Side-chain swaps in a minibinder against dihydroneopterin aldolase

The starting design was a 74-residue minibinder with three helices, modelled against dihydroneopterin aldolase with its second helix and the preceding loop forming most of the interface. All structures and binding outcomes described here were predicted in silico, not measured.

Target sequence: MAEITDRDTALFESGIKLGALYHQFVGSPVNLSTAGSLEVAIRDSISLQPCVQSITVAIDREMVRGRINDLGYCELEGRMLGVEAVIRYGTAVVHVGMRYDAEMDYPMMSVQQIEQIGQIRQIEQDKHTEQTEQTEQIRQTEQIRQTEQIRQTEQTEVG

Starting binder sequence: GDDDDDERFRELIREISKVARQARKGGRRVFFPPPKIPDEDDDAAALVLLGLLRYWLEYSDEFRRVILRLLRRQ

The two are predicted to dock like this:
């Protein structure tokens, strides 16, 4: 715990992004005709921030419909939001979400997955190949070469 | 070593909980339950909750002091 890792920072940034989304947009006027534009605005605004690899935002139209006031709109509530985000810092990737929980009657935040990017990422980037057997041999060879390269770099470091 | 790190994390959780009870938006109290995390990793939950509260405490120096104090241990 003495050192802050990429995983720690990615988790912290995940909280920051969900907190920013909630803080900046909950309370915004919305109705059925503007909900789609608001979803896009939230997505694009949060996507500008560092560490955000992707984000999807859905506003529950049935909840909006049930809350429309006499002036034809309601204020966006956290309960109306369904959010999925992928946050990356360095070698760490966190999949985080915010989604209505009926038992709590509240938007519950969750971390769905925490992963480290490395040798597996190279295999995933090559997933769409036409020659499976040859491609897998090539990928295995590249992984071995990259691993040896990393070892050589570590061997040259004095200290 | 490990005992010091454990106490640091317990104090972090206590400080986060204290700040979370004071979080407000538009004068109304906002409740943030700890996030659901695989394997119930309390350290990960504390980090997410700490990040969640950052924007609420931009209206207060308390969150910034808590963050700097608890993360300065590099």
């Amino acid at each position: 715990m003495a050192e802050i890792t990429d995983r720690d920072t990615a988790l912290f940034e995940s909280g920051i992004k969900l907190g920013a989304l909630y803080h900046q947009f909950v309370g915004s006027p919305v109705n059925l005709s503007t909900a789609g534009s608001l979803e896009v605005a939230i997505r694009d605004s949060i996507s500008l921030q560092p560490c955000v690899q992707s984000i999807t935002v859905a506003i529950d139209r049935e909840m909006v419909r049930g809350r429309i006031n006499d002036l034809g709109y309601c204020e966006l509530e956290g309960r109306m939001l369904g959010v999925e985000a992928v946050i990356r810092y360095g070698t760490a990737v966190v999949h985080v979400g915010m989604r209505y929980d009926a038992e709590m009657d509240y938007p519950m935040m969750s971390v769905q997955q925490i992963e480290q990017i490395g040798q597996i990422r190279q295999i995933e980037q090559d997933k769409h190949t036409e020659q499976t057997e040859q491609t897998e041999q090539i990928r295995q060879t590249e992984q071995i070469r990259q691993t040896e390269q990393i070892r050589q770099t570590e061997q040259t470091e004095v200290g | 070593g490990d005992d010091d790190d454990d106490e640091r994390f317990r104090e972090l959780i206590r400080e986060i909980s204290k700040v979370a009870r004071q979080a407000r938006k538009g004068g109304r109290r906002v409740f943030f339950p700890p996030p659901k995390i695989p394997d119930e990793d309390d350290d990960a939950a504390a980090l997410v909750l700490l990040g969640l509260l950052r924007y609420w405490l931009e209206y207060s120096d308390e969150f910034r002091r808590v963050i700097l104090r608890l993360l300065r241990r590099q």

The binder's second helix lay along a target helix, with Ala44, Leu47 and Val48 around target Leu11, and Tyr55 and Trp56 against target His23. The proline-rich binder loop followed a target strand from Tyr106 to Val111, where binder Lys36 made backbone hydrogen bonds.

Round 1 combined Asp5 to Ser, Val48 to Met and Trp56 to Phe, and scored below the starting design. Asp5 had touched target Met1, Val48 had met target Leu11, and Trp56 had rested on target Tyr22 and His23. The variant could not be placed reliably, and no single swap could be blamed. The starting design remained the parent sequence, the best design so far and the basis for the next round.

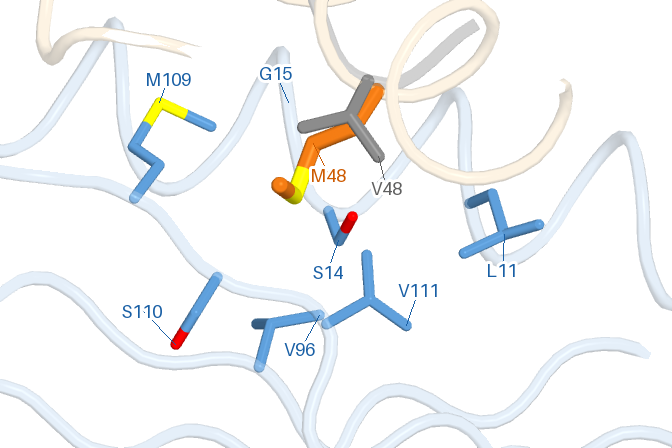
Val48 to Met near target Leu11, Val96 and Met109, with the old side chain in gray, the new one in orange and target residues in blue. Throughout, dashed lines are the polar contacts of just the one model drawn; only those that persist from model to model count as bonds in the text.

Round 2 changed Pro35 to Ala alone, and the predicted effect was negative. This loop proline had lain against target Met109, whereas the alanine variant had no dependable pose. Proline restricts the backbone, so its removal may have loosened the loop. The swap was dropped.

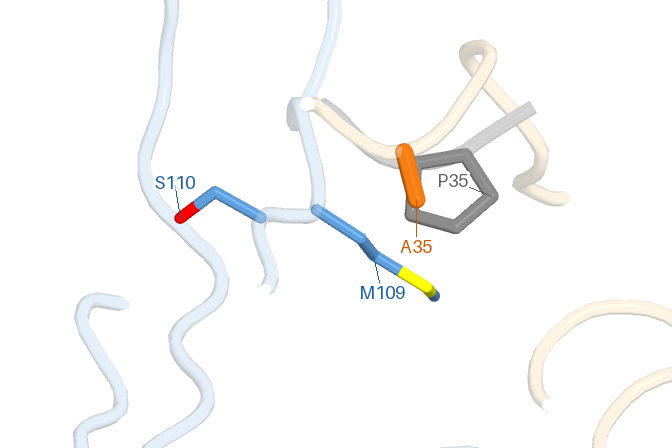
Pro35 to Ala beside target Met109 and Ser110.

In round 3, Arg8 to Lys, Pro33 to Ser and Tyr55 to Asp came out behind in the prediction. Arg8 had made no lasting contact, but Pro33 had touched target Tyr106 and Met108, and Tyr55 had covered target Gly19, Ala20 and His23. Replacing two rings with small polar groups plausibly cost packing, although the variant's placement was too uncertain to show this. None was kept.

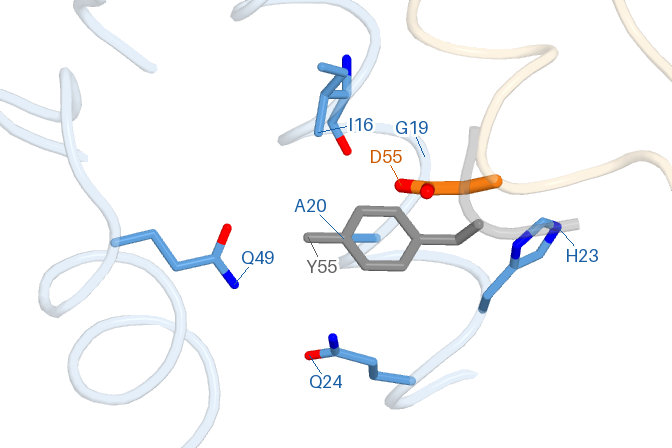
Tyr55 to Asp near target Gly19, Ala20 and His23.

Round 4 tried Ser17 to Val in the first helix, which scored below the parent sequence and was set aside. The serine had no steady partner on the target and the variant gave no trustworthy pose, so the contacts did not explain the result.

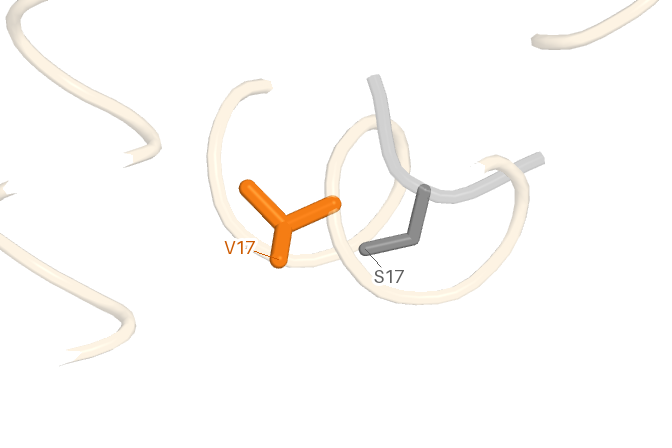
Ser17 to Val, with the variant laid onto the earlier pose and no target residue close enough to draw.

Round 5 brought together Phe32 to Pro, Ile37 to Thr and Val48 to Met, with a strongly positive predicted effect. The binder shifted on the target. Where Val48 had touched target Leu11, the longer, flexible methionine reached Leu18, Val96 and Met109, a hydrophobic group spanning the target's helix and strands. In the loop, position 32 traded target Met109 for Tyr106, while Thr37 kept the contact with target Val111.

Elsewhere, binder Arg54 met target Phe12, and binder Tyr55 and Trp56 gained hydrogen bonds to target Gln24 and the Gly19 backbone, respectively, although binder Phe31 let go of target Tyr106. The reach of Met48 offered a plausible explanation, but that swap had also been part of the losing set in round 1 and could not be credited alone. All three swaps entered the parent sequence.

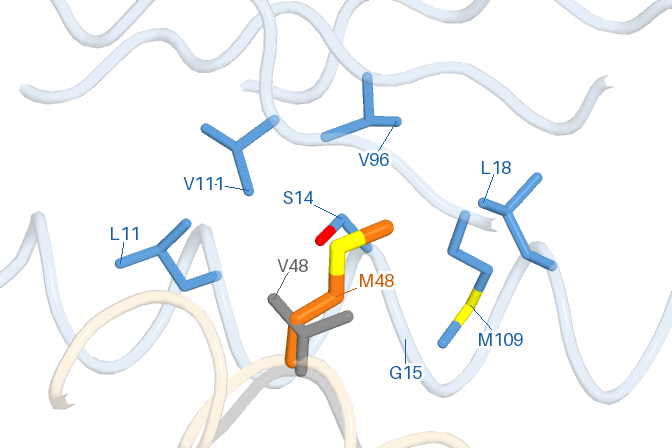
Val48 to Met among target Leu11, Leu18, Val96 and Met109.

Round 6, with Val30 to Thr, Pro35 to Ala and Asp39 to Ala, fell behind this new parent sequence in the prediction. Loop positions 30 and 39 had little or no target contact before or after, and Ala35 still touched target Met109. Nearby contacts rearranged, with binder Pro32 losing target Tyr106 and binder Pro33 losing target Met108, perhaps reflecting an altered loop shape. The swaps were discarded.

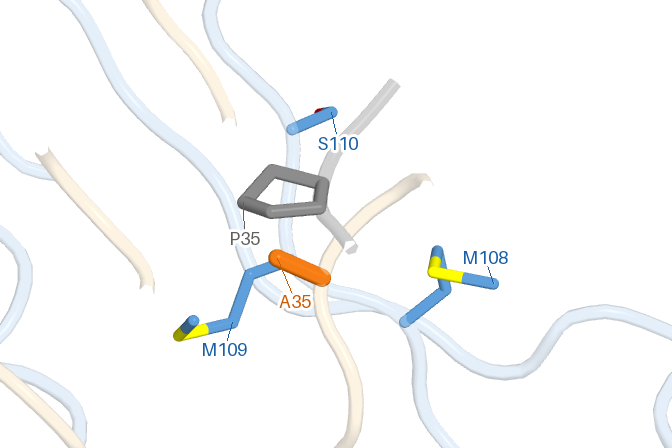
Pro35 to Ala alongside target Met108, Met109 and Ser110.

Round 7 returned to Ser17 to Val, and this time it scored above the parent sequence. Whereas serine had made no stable contact, valine nestled against target Met104, Tyr106 and Met108, a largely nonpolar patch suited to its branched hydrocarbon side chain. Binder Ala20 and Arg21 also met target Tyr106 as Pro32 and Pro33 left it. The contrast with round 4 suggested that the shift in round 5 had brought this patch within reach. Val17 was carried forward.

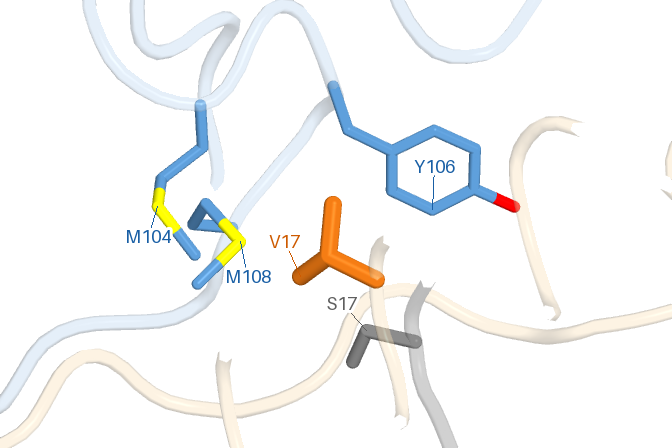
Ser17 to Val near target Met104, Tyr106 and Met108, with the old binder laid onto the new pose.

In round 8, Phe31 to Pro, Leu52 to Ala and Tyr55 to Pro scored far below the parent sequence and were rejected. Position 31 lost its backbone hydrogen bond to target Tyr106, while Ala52 retained target Met109 and added Gly15. Pro55 preserved neither the tyrosine's packing against target Gly19, Ala20 and His23 nor its hydrogen bond to Gln24. Since proline also disrupts helices, it was a likely contributor.

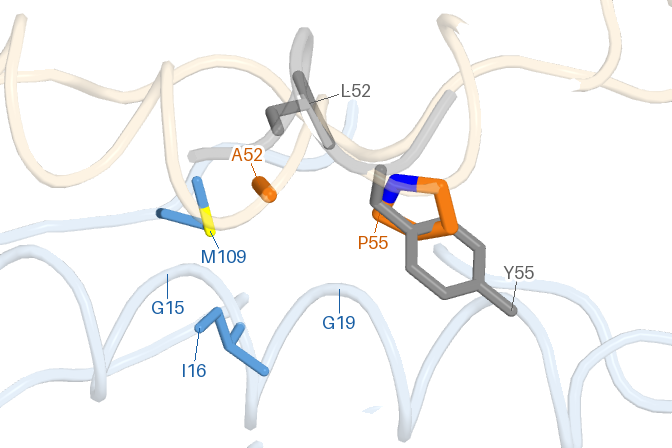
Leu52 to Ala and Tyr55 to Pro near target Gly15, Gly19 and Met109, with the old binder laid onto the new pose.

Round 9 changed only Asp43 to Ser, in the second helix, and the predicted effect was strongly negative. The aspartate had formed a salt bridge with target Arg7, which the short, neutral serine merely grazed. The binder moved, gaining contacts near the target's amino terminus while Val17 lost its whole patch. The charge pair therefore seemed to help set the binder's orientation, and Asp43 stayed.

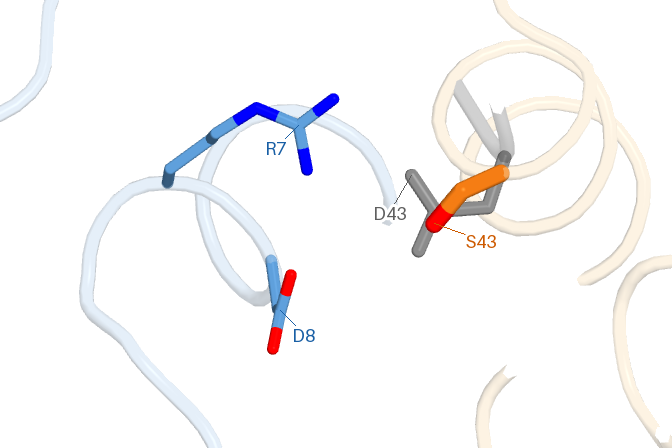
Asp43 to Ser beside target Arg7 and Asp8.

Round 10 introduced Gly27 to Tyr, Gly51 to Met and Tyr59 to Thr, and came out far behind in the prediction. Gly27 in the loop had no regular partner, Gly51 had skimmed target Phe12, Gly15 and Ile16, and Tyr59 had made a backbone hydrogen bond with target His23. Methionine may have crowded the two helices, but no reliable pose was available to confirm it. The parent sequence was unchanged.

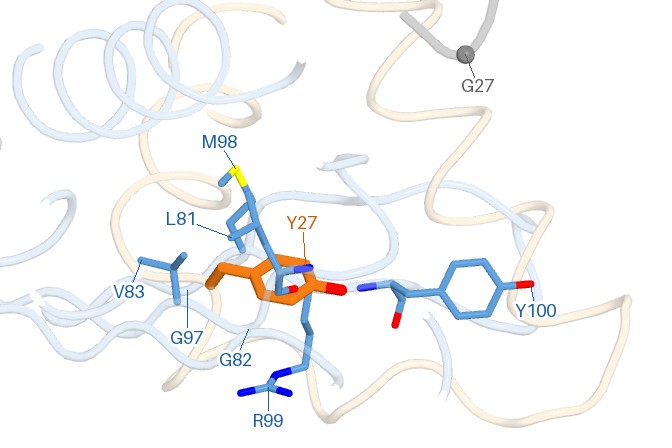
Gly27 to Tyr near target Leu81, Met98 and Tyr100, with the variant laid onto the earlier pose.

For round 11, Ala44 to Phe, Met48 to Asn and Gly51 to Leu had a large negative predicted effect. Ala44 had touched target Leu11, Met48 had sat among target Leu11, Val96, Met109 and Val111, and Gly51 had faced the target helix. The variant's position was unresolved. Either added bulk between the helices or a polar amide in hydrophobic surroundings could have been responsible, and none of the swaps was retained.

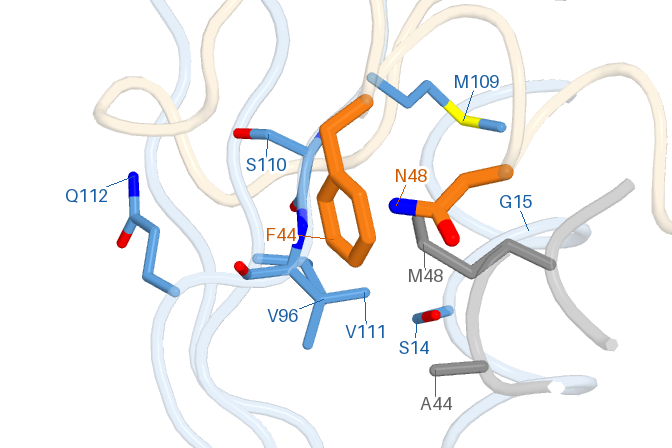
Met48 to Asn and Ala44 to Phe near target Val96, Met109 and Val111, with the variant laid onto the earlier pose.

Round 12 tested Pro33 to Leu alone, which scored far below the parent sequence. The proline had contacted target Tyr22, Met98, Pro107, Met108 and Met109. Leucine kept Met108 and made a backbone hydrogen bond with Pro107, but otherwise turned to target Met104 and Tyr106, while binder Val17 lost target Met108. The compact ring apparently fitted between helix and strands better, and leucine may have intruded on the patch used by Val17. Pro33 remained.

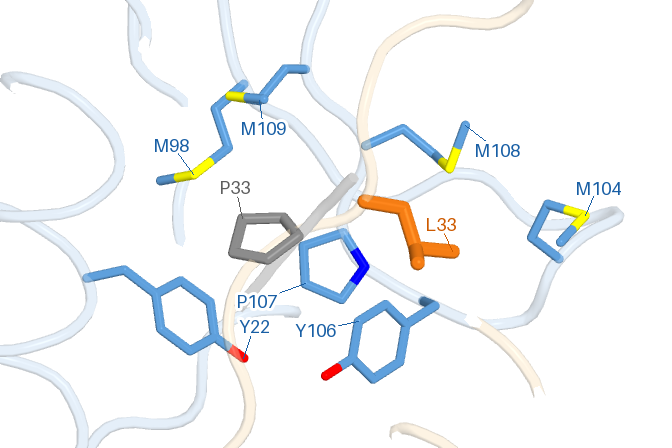
Pro33 to Leu among target Tyr22, Met98, Tyr106 and Met108.

In round 13, Arg24 to Glu, Arg29 to Lys and Leu52 to Ala came out ahead in the prediction. Arg24, in the first helix, had sat near the similarly charged target Arg79. Glutamate removed that presumed repulsion and formed hydrogen bonds with target Tyr22 and Tyr106. In the loop, where Arg29 had lacked a steady partner, lysine lay against target Tyr22 and Val26 and hydrogen-bonded to the backbone of His23 and Val26. Ala52 gave up target Met109 for a close approach to Gly15. Binder Phe31 and Pro33 lost some strand contacts. The individual contributions could not be separated, and all three swaps joined the parent sequence.

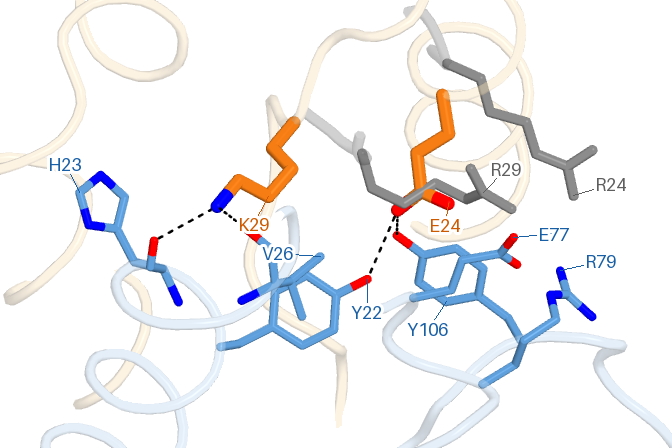
Arg29 to Lys and Arg24 to Glu near target Tyr22, Val26, Arg79 and Tyr106.

Round 14 combined Pro33 to Leu, Tyr55 to Pro and Trp56 to Phe, and the predicted effect was sharply negative. Pro33 had touched target Tyr22, Met98 and Met109, while the two aromatics had covered the target helix between Ile16 and Gln24, each supplying a hydrogen bond. No credible pose emerged, though neither proline nor phenylalanine has a side chain able to make those bonds. The set was dropped.

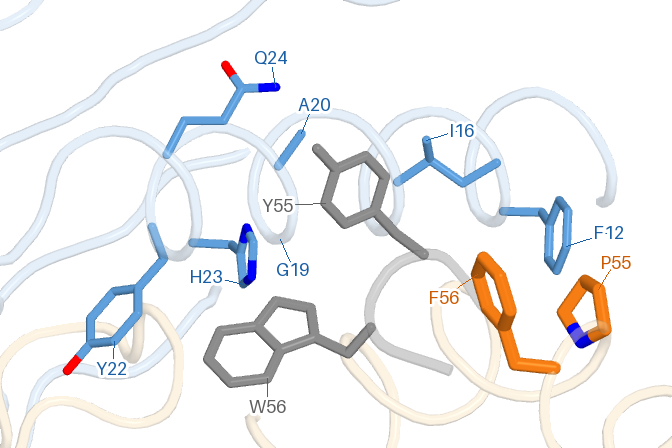
Trp56 to Phe and Tyr55 to Pro near target Gly19, Tyr22, His23 and Gln24, with the variant laid onto the earlier pose.

Round 15 paired Tyr55 to Pro and Trp56 to Phe with Pro35 to Ala, and also scored far below the parent sequence. Pro55 made no sustained contact. Phe56 retained only target His23, losing Tyr22 and the tryptophan's hydrogen bond to the Gly19 backbone. Ala35 replaced packing against target Met109 with a backbone hydrogen bond. The loss of aromatic coverage probably mattered, and the parent sequence stood.

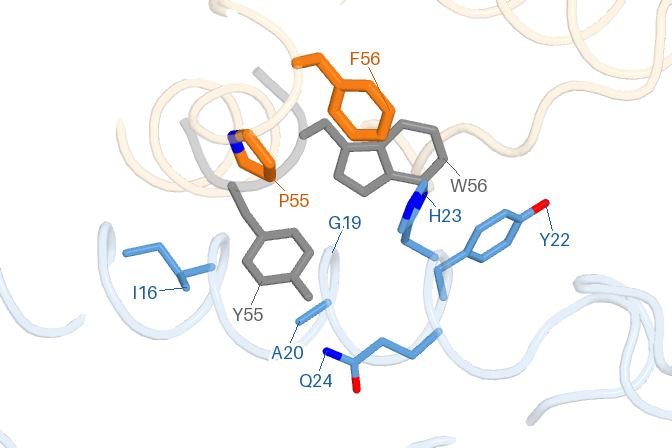
Tyr55 to Pro and Trp56 to Phe beside target Ile16, Gly19, Tyr22 and His23.

In round 16, Pro33 to Leu, Pro35 to Ala and Tyr55 to Phe came out far behind in the prediction and were not kept. Both new loop residues made backbone hydrogen bonds to the target strand, but position 33 again left target Tyr22 and Met98, and binder Lys29 also lost Tyr22. Phe55 preserved the ring's packing but lacked the hydroxyl that had bonded to target Gln24. Because Leu33 alone had been costly in round 12, the value of that hydroxyl remained uncertain.

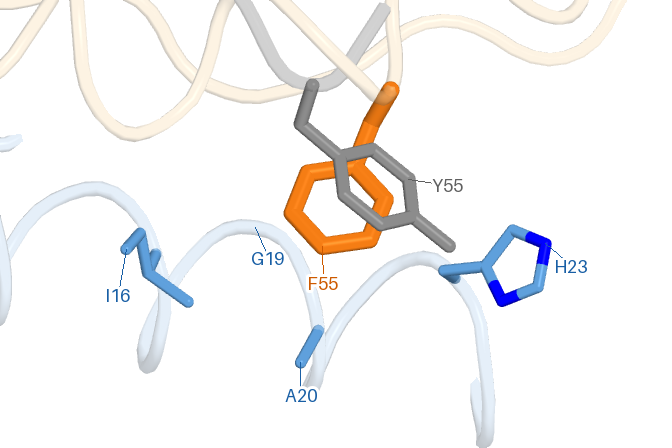
Tyr55 to Phe near target Ile16, Gly19, Ala20 and His23, with the old binder laid onto the new pose.

The best design overall came from round 13 and carried Val17, Glu24, Lys29, Pro32, Thr37, Met48 and Ala52. It scored far above the starting design, with a confidently predicted interface.

Final binder sequence: GDDDDDERFRELIREIVKVARQAEKGGRKVFPPPPKTPDEDDDAAALMLLGALRYWLEYSDEFRRVILRLLRRQ

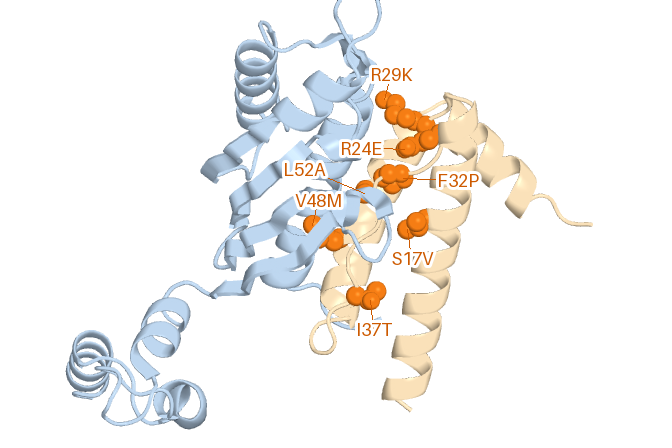
The whole final complex, with the target in pale blue, the binder in pale orange and side chains that differ from the start as orange spheres.

The predictions favored a binder that covered both the target's helix and the neighboring strand. Single swaps gave the clearest support to an acidic residue at binder position 43 opposite target Arg7, prolines at 33 and 35 near target Met109, and, once the pose allowed it, a small hydrophobic residue at 17 against target Met104 and Tyr106. Grouped swaps pointed to a long nonpolar side chain at 48 reaching target Val96 and Met109, hydrogen-bonding aromatics at 55 and 56 over target Gly19 and His23, glutamate at 24 and lysine at 29 around target Tyr22, and small residues at 44, 51 and 52. The predictions disfavored removing the charge at 43 or replacing either of those prolines and, less certainly, proline or aspartate at 55, a short polar residue at 48, bulk at 51 and positive charge beside target Arg79.